# Side-chain swaps in a minibinder against enterobactin synthase component D

The binder covered a surface of helices and loops on enterobactin synthase component D from Paracoccaceae, where a patch of leucine, isoleucine and tyrosine side chains adjoined a more polar, charged region. The second helix of the 71-residue minibinder lay on the hydrophobic patch, with further contacts from its third helix and C-terminal tail.

Target sequence: MTNLAALLTAARALATGGPTIAWAATYPTQNAPLWPGESISATPKRALEFAAGRAAARMAMAALNIAPTAIPHGDDRAPIWPPGLNGSITHSATACLAALTRAPTLIGIDLEPATPLDPDLWPIILSPSERSALGPNAALQAKLIFSAKEATYKAQYPRSQTLLDYMAMEITLGPQTFTARFTLDVPGFPKNTQLTGHHTHSQNHVLTLVTA

Starting binder sequence: MIEVKRTYTEADVREIARQFAEYMREHEGSIRLLFWRFWKLATRDATPEEAERLKEAMERAVREHSDEGLP

Backbone model:
């Protein structure tokens, strides 16, 4: 069972010195209640994950001294945050995690098992230059690049409203950070714009964070 | 597998949705990962213009006919 307190300790250590971020976590199976206006047409498992993620987001609202509210989704299934807040929700099989910050800061997070990226996924996710830059533990670094791209995608989406494939972003990994560079023009993010991200490892997960 | 076309009718969009739903049942991953994996396989031999048109048809298929929607 994932230790949520340990995971949150690691999450709160990301991007110290950056924007204030409120974090909270729930278990994806905890059968949290939906609030009025929150609905999802999905399998039972995904419905539980949706509700657990919204519960985590409301806990993070409380940590910012914001009264918890319903968080419906739009026609694009993206969360609709209350005015003045931006956020990101992610989950694995064993943890749901929410990160909230004050607008206009954009935020994206991704939580993945700390296991090698399936080799069948490398051609889909990694550019040739990213593949050639992999160091020791290449398959785990590949997982980290995947997670970084997911966090970057989430951070950019509210501004651009654009679905991006994995080749739209180029990741350069550092020891605790990464840069994400857009390889083409994205609305609000011209070609070659770089965003800064952070990553950590805790509880057999990798966690990535992008703020913009 | 999905046929790359110059234009996609409403029936084509429904068939894309059906095939993608089947693909999602057969493969593990988020809807976003599987969407792009499916698209890349379908457009392996397509021109950039054909690939873009299929992407738009797939976006429509997911929006109109998927229980989960786009991420």
């Amino acid at each position: 069972m994932t230790n949520l307190a340990a995971l949150l300790t690691a999450a709160r250590a990301l991007a110290t010195g950056g924007p204030t971020i409120a974090w909270a976590a729930t278990y994806p199976t905890q059968n949290a209640p939906l609030w009025p206006g929150e609905s999802i047409s999905a399998t039972p498992k995904r419905a539980l994950e949706f509700a657990a993620g919204r519960a985590a987001a409301r806990m993070a609202m409380a940590a910012l001294n914001i009264a918890p509210t319903a968080i419906p989704h739009g026609d694009d299934r993206a969360p609709i945050w209350p005015p003045g807040l931006n956020g990101s929700i992610t989950h694995s099989a064993t943890a749901c995690l929410a990160a909230l910050t004050r607008a206009p800061t954009l935020i994206g997070i991704d939580l993945e098992p700390a296991t090698p990226l399936d080799p069948d996924l490398w051609p889909i996710i990694l550019s040739p230059s990213e593949r050639s830059a992999l160091g020791p533990n290449a398959a785990l670094q590949a997982k980290l690049i995947f997670s970084a791209k997911e966090a970057t995608y989430k951070a950019q989406y509210p501004r651009s409203q654009t679905l991006l494939d994995y080749m739209a972003m180029e990741i350069t990994l550092g020891p605790q950070t990464f840069t994400a560079r857009f390889t083409l023009d994205v609305p609000g993010f011209p070609k070659n714009t770089q965003l800064t991200g952070h990553h950590t490892h805790s509880q057999n997960h990798v966690l990535t964070l992008v703020t913009a | 597998m999905i046929e790359v076309k110059r234009t996609y009718t409403e029936a084509d969009v429904r068939e894309i949705a059906r095939q993608f739903a089947e693909y999602m049942r057969e493969h593990e991953g988020s809807i976003r990962l599987l969407f792009w994996r499916f698209w890349k396989l379908a457009t392996r031999d397509a021109t950039p213009e054909e690939a873009e048109r299929l992407k738009e048809a797939m976006e429509r298929a997911v929006r109109e006919h998927s229980d989960e929607g786009l991420p």

All structures and outcomes below were predicted by a model and remain unverified by experiment. Each variant was built on the best design so far, called the parent sequence. Residues belong to the binder unless marked as the target's.

## Helix 2 and the preceding loop

The variant carrying Leu33Trp, Trp36Tyr and Lys40Met was set against the parent sequence, and its predicted binding was far inferior. Leu33 had rested on target Leu121, Ile125 and Tyr166, Trp36 along target residues 163–166, and Lys40 against target Ile124. The variant could not be placed reliably. Crowding by the larger Trp33 was one possible cause, but the swaps were not separated.

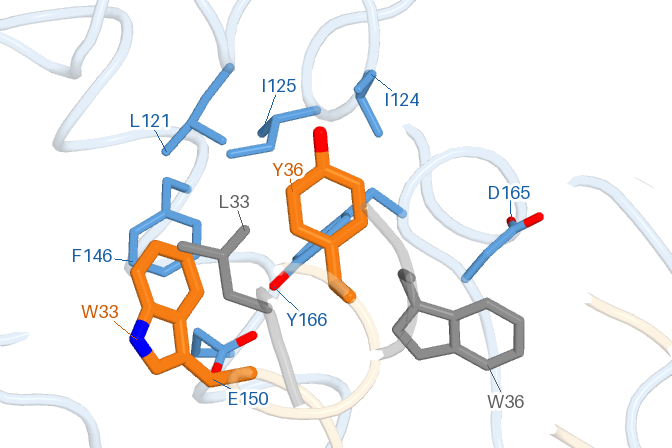
Trp36Tyr and Leu33Trp near target Leu121, Ile125 and Tyr166, with old side chains in gray, new ones in orange and target residues in blue. Throughout, dashed lines are the polar contacts of just the one model drawn; the discussion ignores those that don't recur across predictions.

When Ser30Thr was introduced, modelled binding stayed about the same. The serine had made no lasting contact and the threonine only grazed target Glu150, so the added methyl group apparently had little to engage. Ser30 was retained.

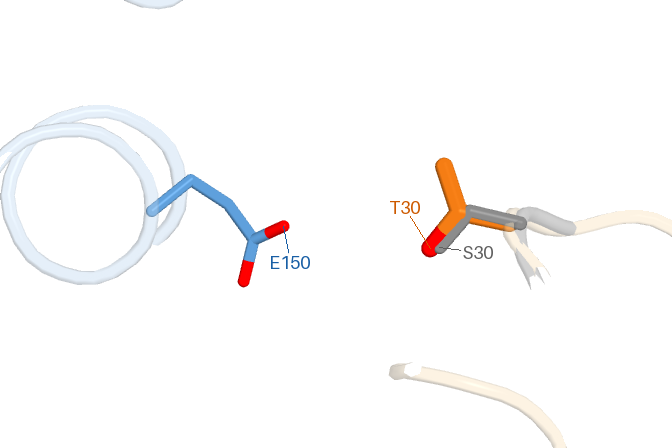
Ser30Thr beside target Glu150.

Trp36Lys was flagged as probably much looser than the parent sequence. The tryptophan had spread across target Leu163, Leu164, Asp165 and Tyr166 and hydrogen-bonded to the backbone of that Leu164. With lysine, no dependable binding arrangement emerged, suggesting that a flexible, charged chain could not replace the broad ring and its well-positioned NH.

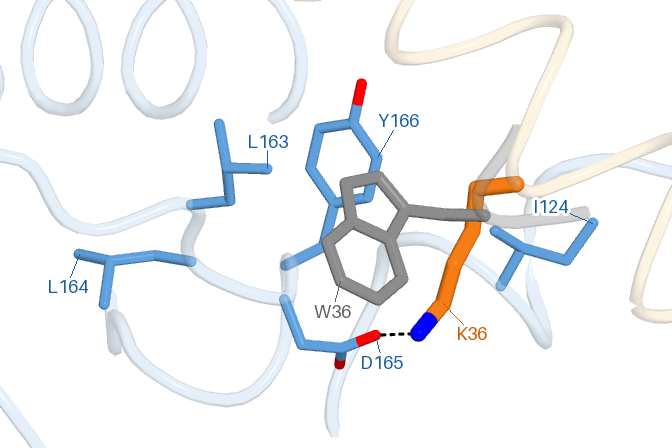
Trp36Lys with target Ile124 and Leu163 through Tyr166.

## Helix 2, helix 3 and the tail

With Arg37Glu, Glu68Gln and Leu70Tyr, the binder was predicted to hold the target far more loosely. Arg37 had lain against target Leu121 and Ile124, whereas the shorter glutamate scarcely reached the leucine. In the tail, neutral Gln68 gave up a salt bridge to target Arg46, and position 70 moved from target Leu163 to target His91 as the whole binder shifted.

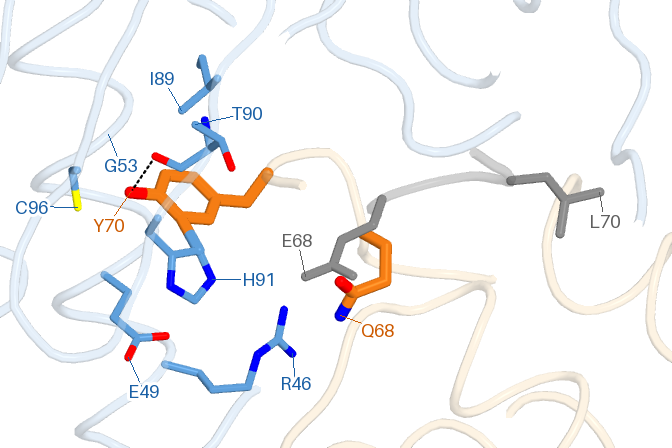
Leu70Tyr and Glu68Gln near target Arg46 and His91, with the old binder overlaid on the new pose.

As a variant of the parent sequence, Arg37Asp with Arg63Asn and Leu70Val was computed to be a much weaker binder. Arg37 and Leu70 had both touched hydrophobic target residues, while Arg63 in helix 3 had only brushed target Asp75. The shorter replacements may have lacked the necessary reach, but the complex was too uncertain to show this.

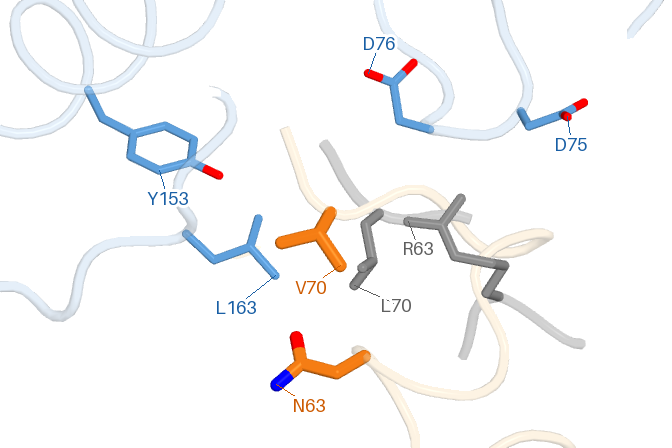
Leu70Val and Arg63Asn with target Asp75, Asp76, Tyr153 and Leu163.

Judged against the parent sequence, Glu59Leu conferred no appreciable change in predicted binding and was not kept. Both side chains reached from helix 3 to target Leu163, so making this contact more hydrophobic seemed insufficient by itself.

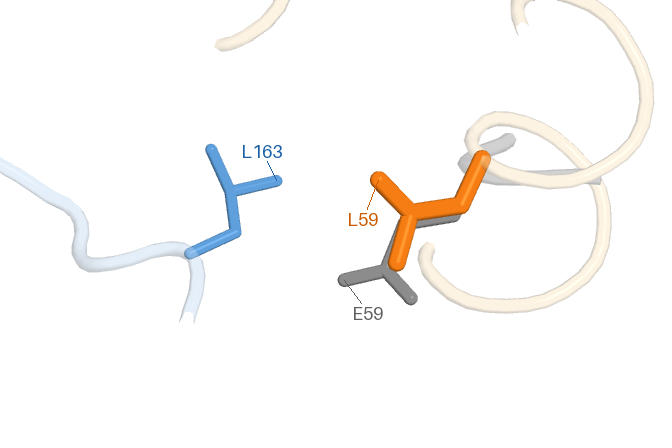
Glu59Leu beside target Leu163.

The Ser66His variant was compared with the parent sequence, and its modelled binding was superior. Serine and histidine alike made only glancing contact from the tail to target Arg77, which left the gain unexplained. His66 was carried forward.

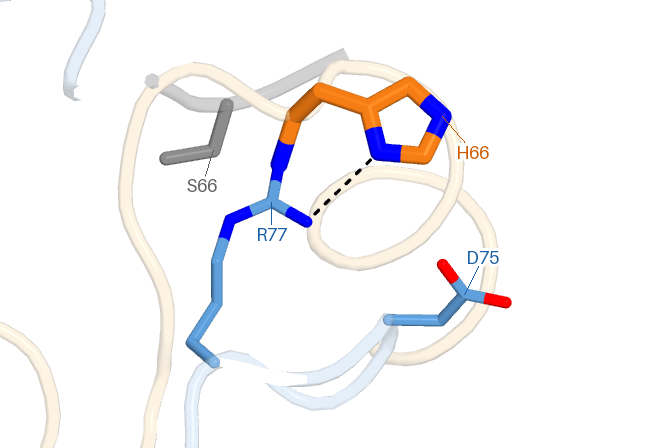
Ser66His near target Asp75 and Arg77, with the old binder overlaid on the new pose.

## Helix 2 and the edges of the hydrophobic patch

When Lys40Leu was introduced, expected binding remained about level. Lysine had contacted target Ile124, and leucine added target Asp120 and Leu121. The binder shifted, bringing Trp36 and Trp39 onto target Ile124 but drawing Arg32 away from target Tyr153, Leu164 and Tyr166. These gains and losses plausibly cancelled, and Lys40 stayed.

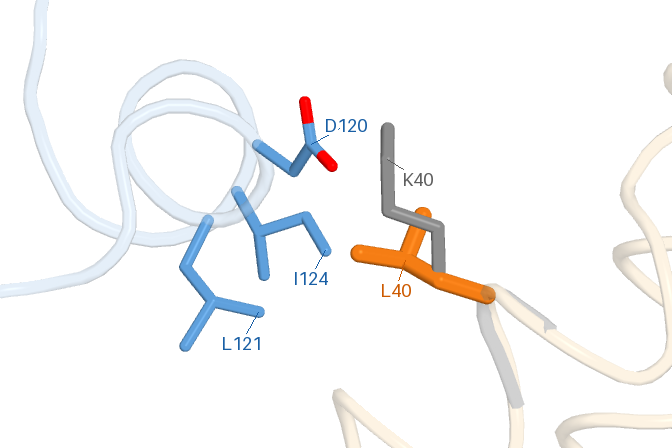
Lys40Leu with target Asp120, Leu121 and Ile124, the old binder superimposed on the new pose.

Arg32Pro, Arg37Ser and Lys40Tyr together were flagged as probably looser than the parent sequence. Arg32 had formed a salt bridge with target Glu150 and hydrogen bonds to target Tyr166 and the target's Leu164 backbone. Proline still met target Tyr153 and Tyr166 but could supply none of those polar bonds. Ser37 barely reached target Leu121 and Ile124, and Tyr40, lying on target Pro123 and Ile124, apparently did not compensate.

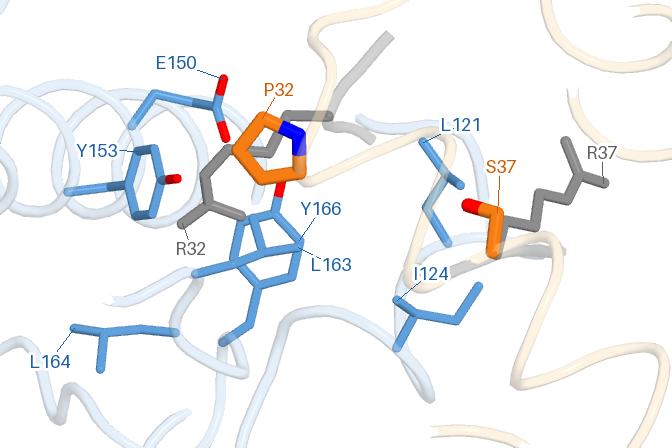
Arg32Pro and Arg37Ser with target Leu121, Ile124, Glu150, Tyr153 and Tyr166.

## Helix 3, the tail and the target's loops

For Arg6Asp, Arg63Leu and Asp67Pro, the prediction was looser binding. Position 6 had no stable target contact in either form, and Leu63, like the arginine, only skimmed target residues in the 75–77 loop. Pro67 exchanged the aspartate's hydrogen bond to target Ser41 for a backbone hydrogen bond to target Arg77. No single swap could be blamed.

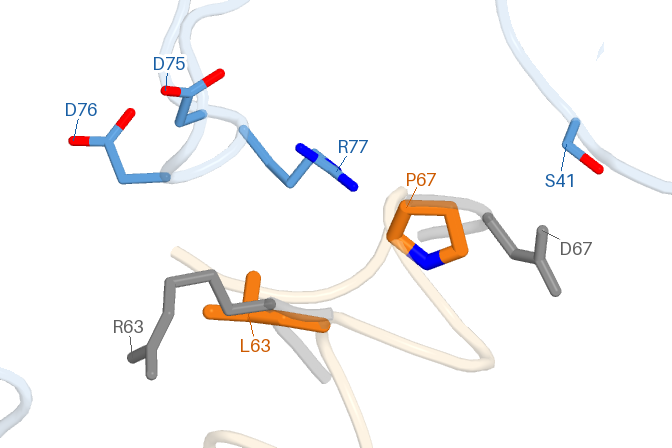
Asp67Pro and Arg63Leu with target Ser41, Asp75, Asp76 and Arg77.

As a variant of the parent sequence, Ala42Ile with Glu59Tyr and Arg63Leu was a stronger binder in the model. Here Leu63 settled against target Asp76 and made a backbone hydrogen bond to target Arg77. Tyr59 kept the contact with target Leu163, while position 42 in helix 2 remained off the interface. Closer seating of helix 3 may have helped, although the swaps were not isolated. All three were carried forward.

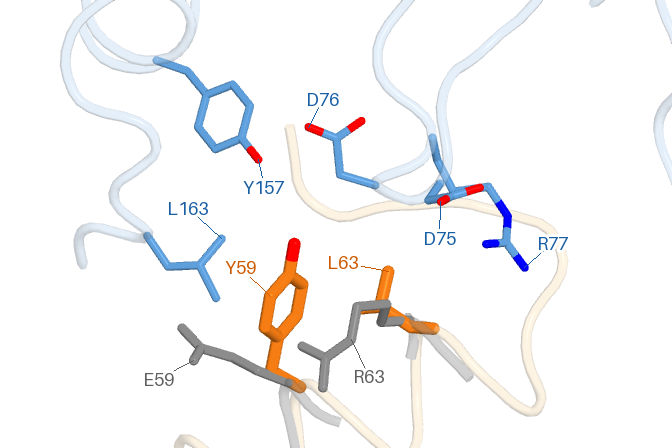
Arg63Leu and Glu59Tyr with target Asp76, Arg77 and Leu163.

Judged against this new parent sequence, Tyr59Met, Asp67Glu and Glu68Lys conferred greatly diminished predicted binding. Met59 still met target Leu163, but Glu67 lacked the aspartate's salt bridge to target Arg46. Lys68 also put a positive charge beside that arginine, making repulsion a likely contributor.

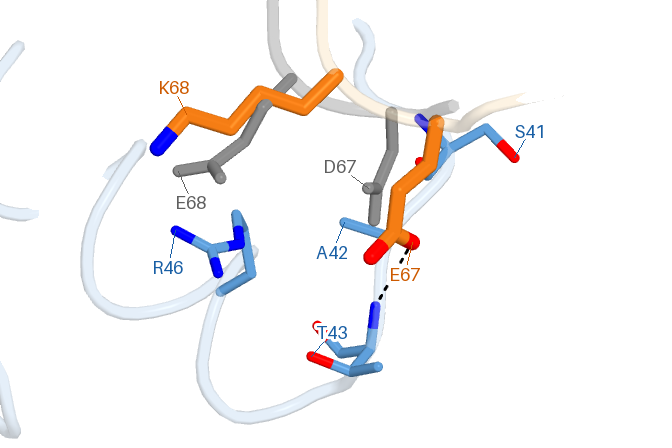
Asp67Glu and Glu68Lys with target Ser41, Ala42 and Arg46.

The variant combining Trp36Phe, Gly69Asp and Pro71Phe was set against the parent sequence, and its computed binding was inferior. Asp69 gained a salt bridge to target Arg54, and Phe71 reached target Tyr153, which proline had not. In helix 2, Phe36 covered the same residues as tryptophan but, having no ring NH, lost the hydrogen bond to target Leu164. That loss, along with lost packing by Leu33 and Leu70, may have outweighed the new contacts.

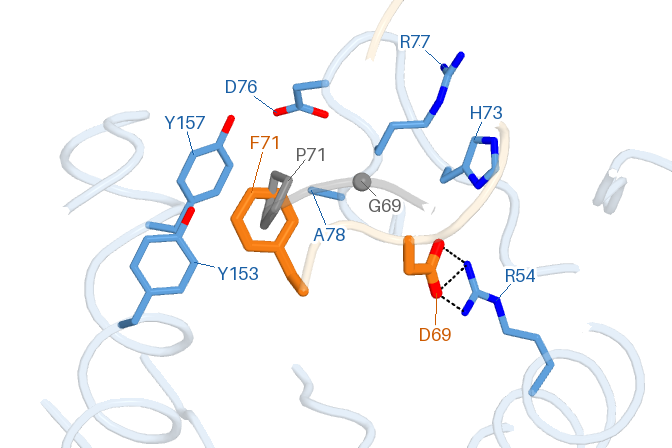
Pro71Phe and Gly69Asp with target Arg54, His73, Tyr153 and Tyr157.

When Tyr59Arg, Leu63Ile and Asp67Pro were introduced, predicted binding weakened. Arg59 remained on target Leu163, while Ile63 kept its backbone hydrogen bond but leaned on target Arg77 in place of target Asp76. Pro67 met target Ile40 and Ala42 at the expense of the salt bridge to target Arg46, and His66 lost a backbone hydrogen bond to target Arg77. The contacts did not single out a cause.

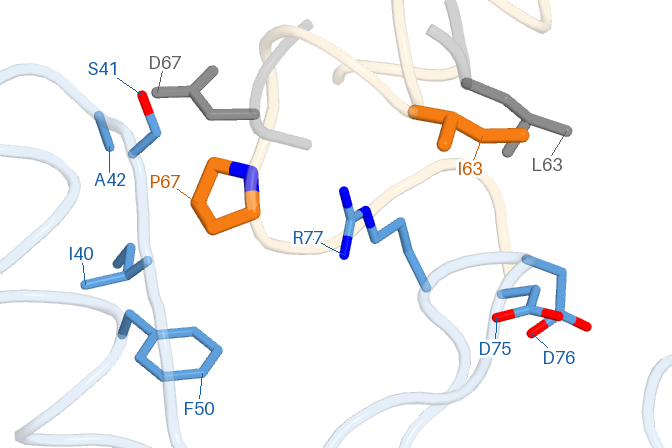
Asp67Pro and Leu63Ile with target Ile40, Ala42, Asp76 and Arg77.

## The binding face of helix 2

Arg32Glu, Leu33Val and Lys40Ile were flagged together as probably far looser than the parent sequence. No trustworthy complex was obtained. Lys40 had been only marginally engaged, so the likelier causes were a negative charge facing target Glu150, the former partner of Arg32, and a valine too short to fill the space beside target Leu121, Ile125 and Tyr166.

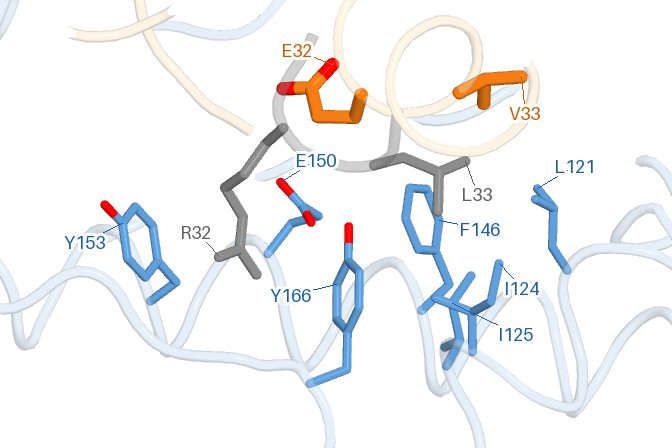
Arg32Glu and Leu33Val with target Leu121, Ile125, Glu150 and Tyr166.

## The tail and its junction with helix 3

With Leu54Ile, Asp67Pro and Pro71Phe, the binder was predicted to hold the target more tightly. Position 54 in helix 3 stayed off the interface. Pro67 traded the salt bridge to target Arg46 for packing against target Ile40, Ala42 and Phe50, plus a backbone hydrogen bond to target His73. Phe71 retained the proline's contacts with target Ala78 and Tyr157 and added target Arg77 and Tyr153. Both tail swaps had appeared separately in variants predicted to be weaker, suggesting that the accompanying changes mattered. All three swaps were kept.

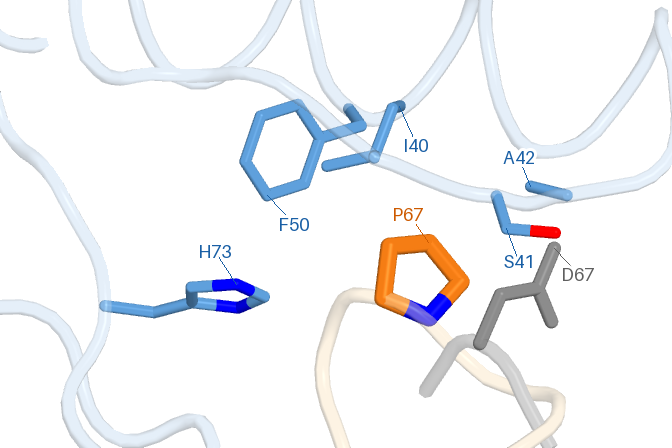
Asp67Pro with target Ile40, Ala42, Phe50 and His73, the old binder superimposed on the new pose.

As a variant of that parent sequence, Leu63Glu was expected to be a much weaker binder. Leucine had rested on target Asp76 and Arg77 and formed a backbone hydrogen bond to the latter. Glutamate held no lasting contact, and His66 also let go of target Arg46. Repulsion from target Asp75 and Asp76 was a plausible explanation.

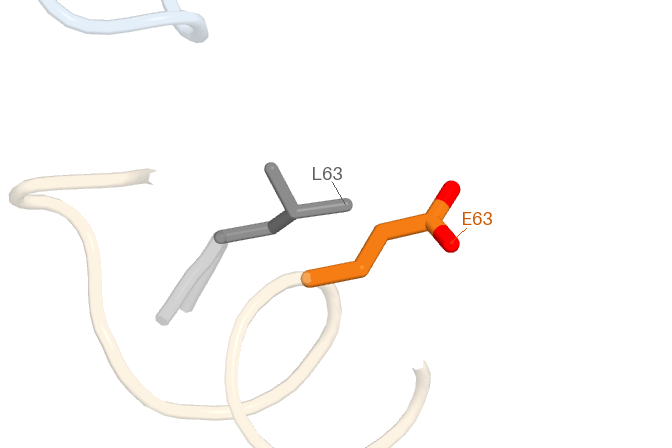
Leu63Glu, with the old binder overlaid on the new pose and no target residue near enough to draw.

## The whole interface

The best design carried Ala42Ile, Leu54Ile, Glu59Tyr, Arg63Leu, Ser66His, Asp67Pro and Pro71Phe. Its interface was modelled with confidence, and its predicted binding was far better than that of the starting binder.

Final binder sequence: MIEVKRTYTEADVREIARQFAEYMREHEGSIRLLFWRFWKLITRDATPEEAERIKEAMYRAVLEHHPEGLF

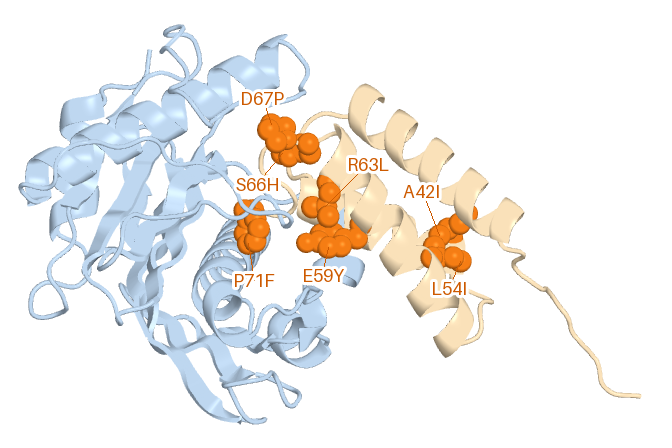
The final complex, with the target in pale blue, the binder in pale orange and side chains that differ from the start as orange spheres.

The predictions favored an anchor on helix 2: Arg32 paired with target Glu150, Leu33 and the long Arg37 side chain on the hydrophobic patch, and Trp36 supplying both a broad ring and a hydrogen bond to the target's Leu164 backbone. Of these, only Trp36 was tested alone. Positions 30, 40 and 59 each tolerated a single swap.

Beyond that anchor, the predictions favored leucine at 63 against target Asp76 and Arg77, and histidine at 66. The preferred tail kept Glu68 and Leu70 and combined Pro67, on target Ile40 and Phe50, with an aromatic Phe71, on target Tyr153 and Tyr157. The clearest choices to avoid were lysine at 36 and glutamate at 63. Combined swaps also argued, less directly, against acidic residues at 32 or 37 and a positive charge at 68 beside target Arg46.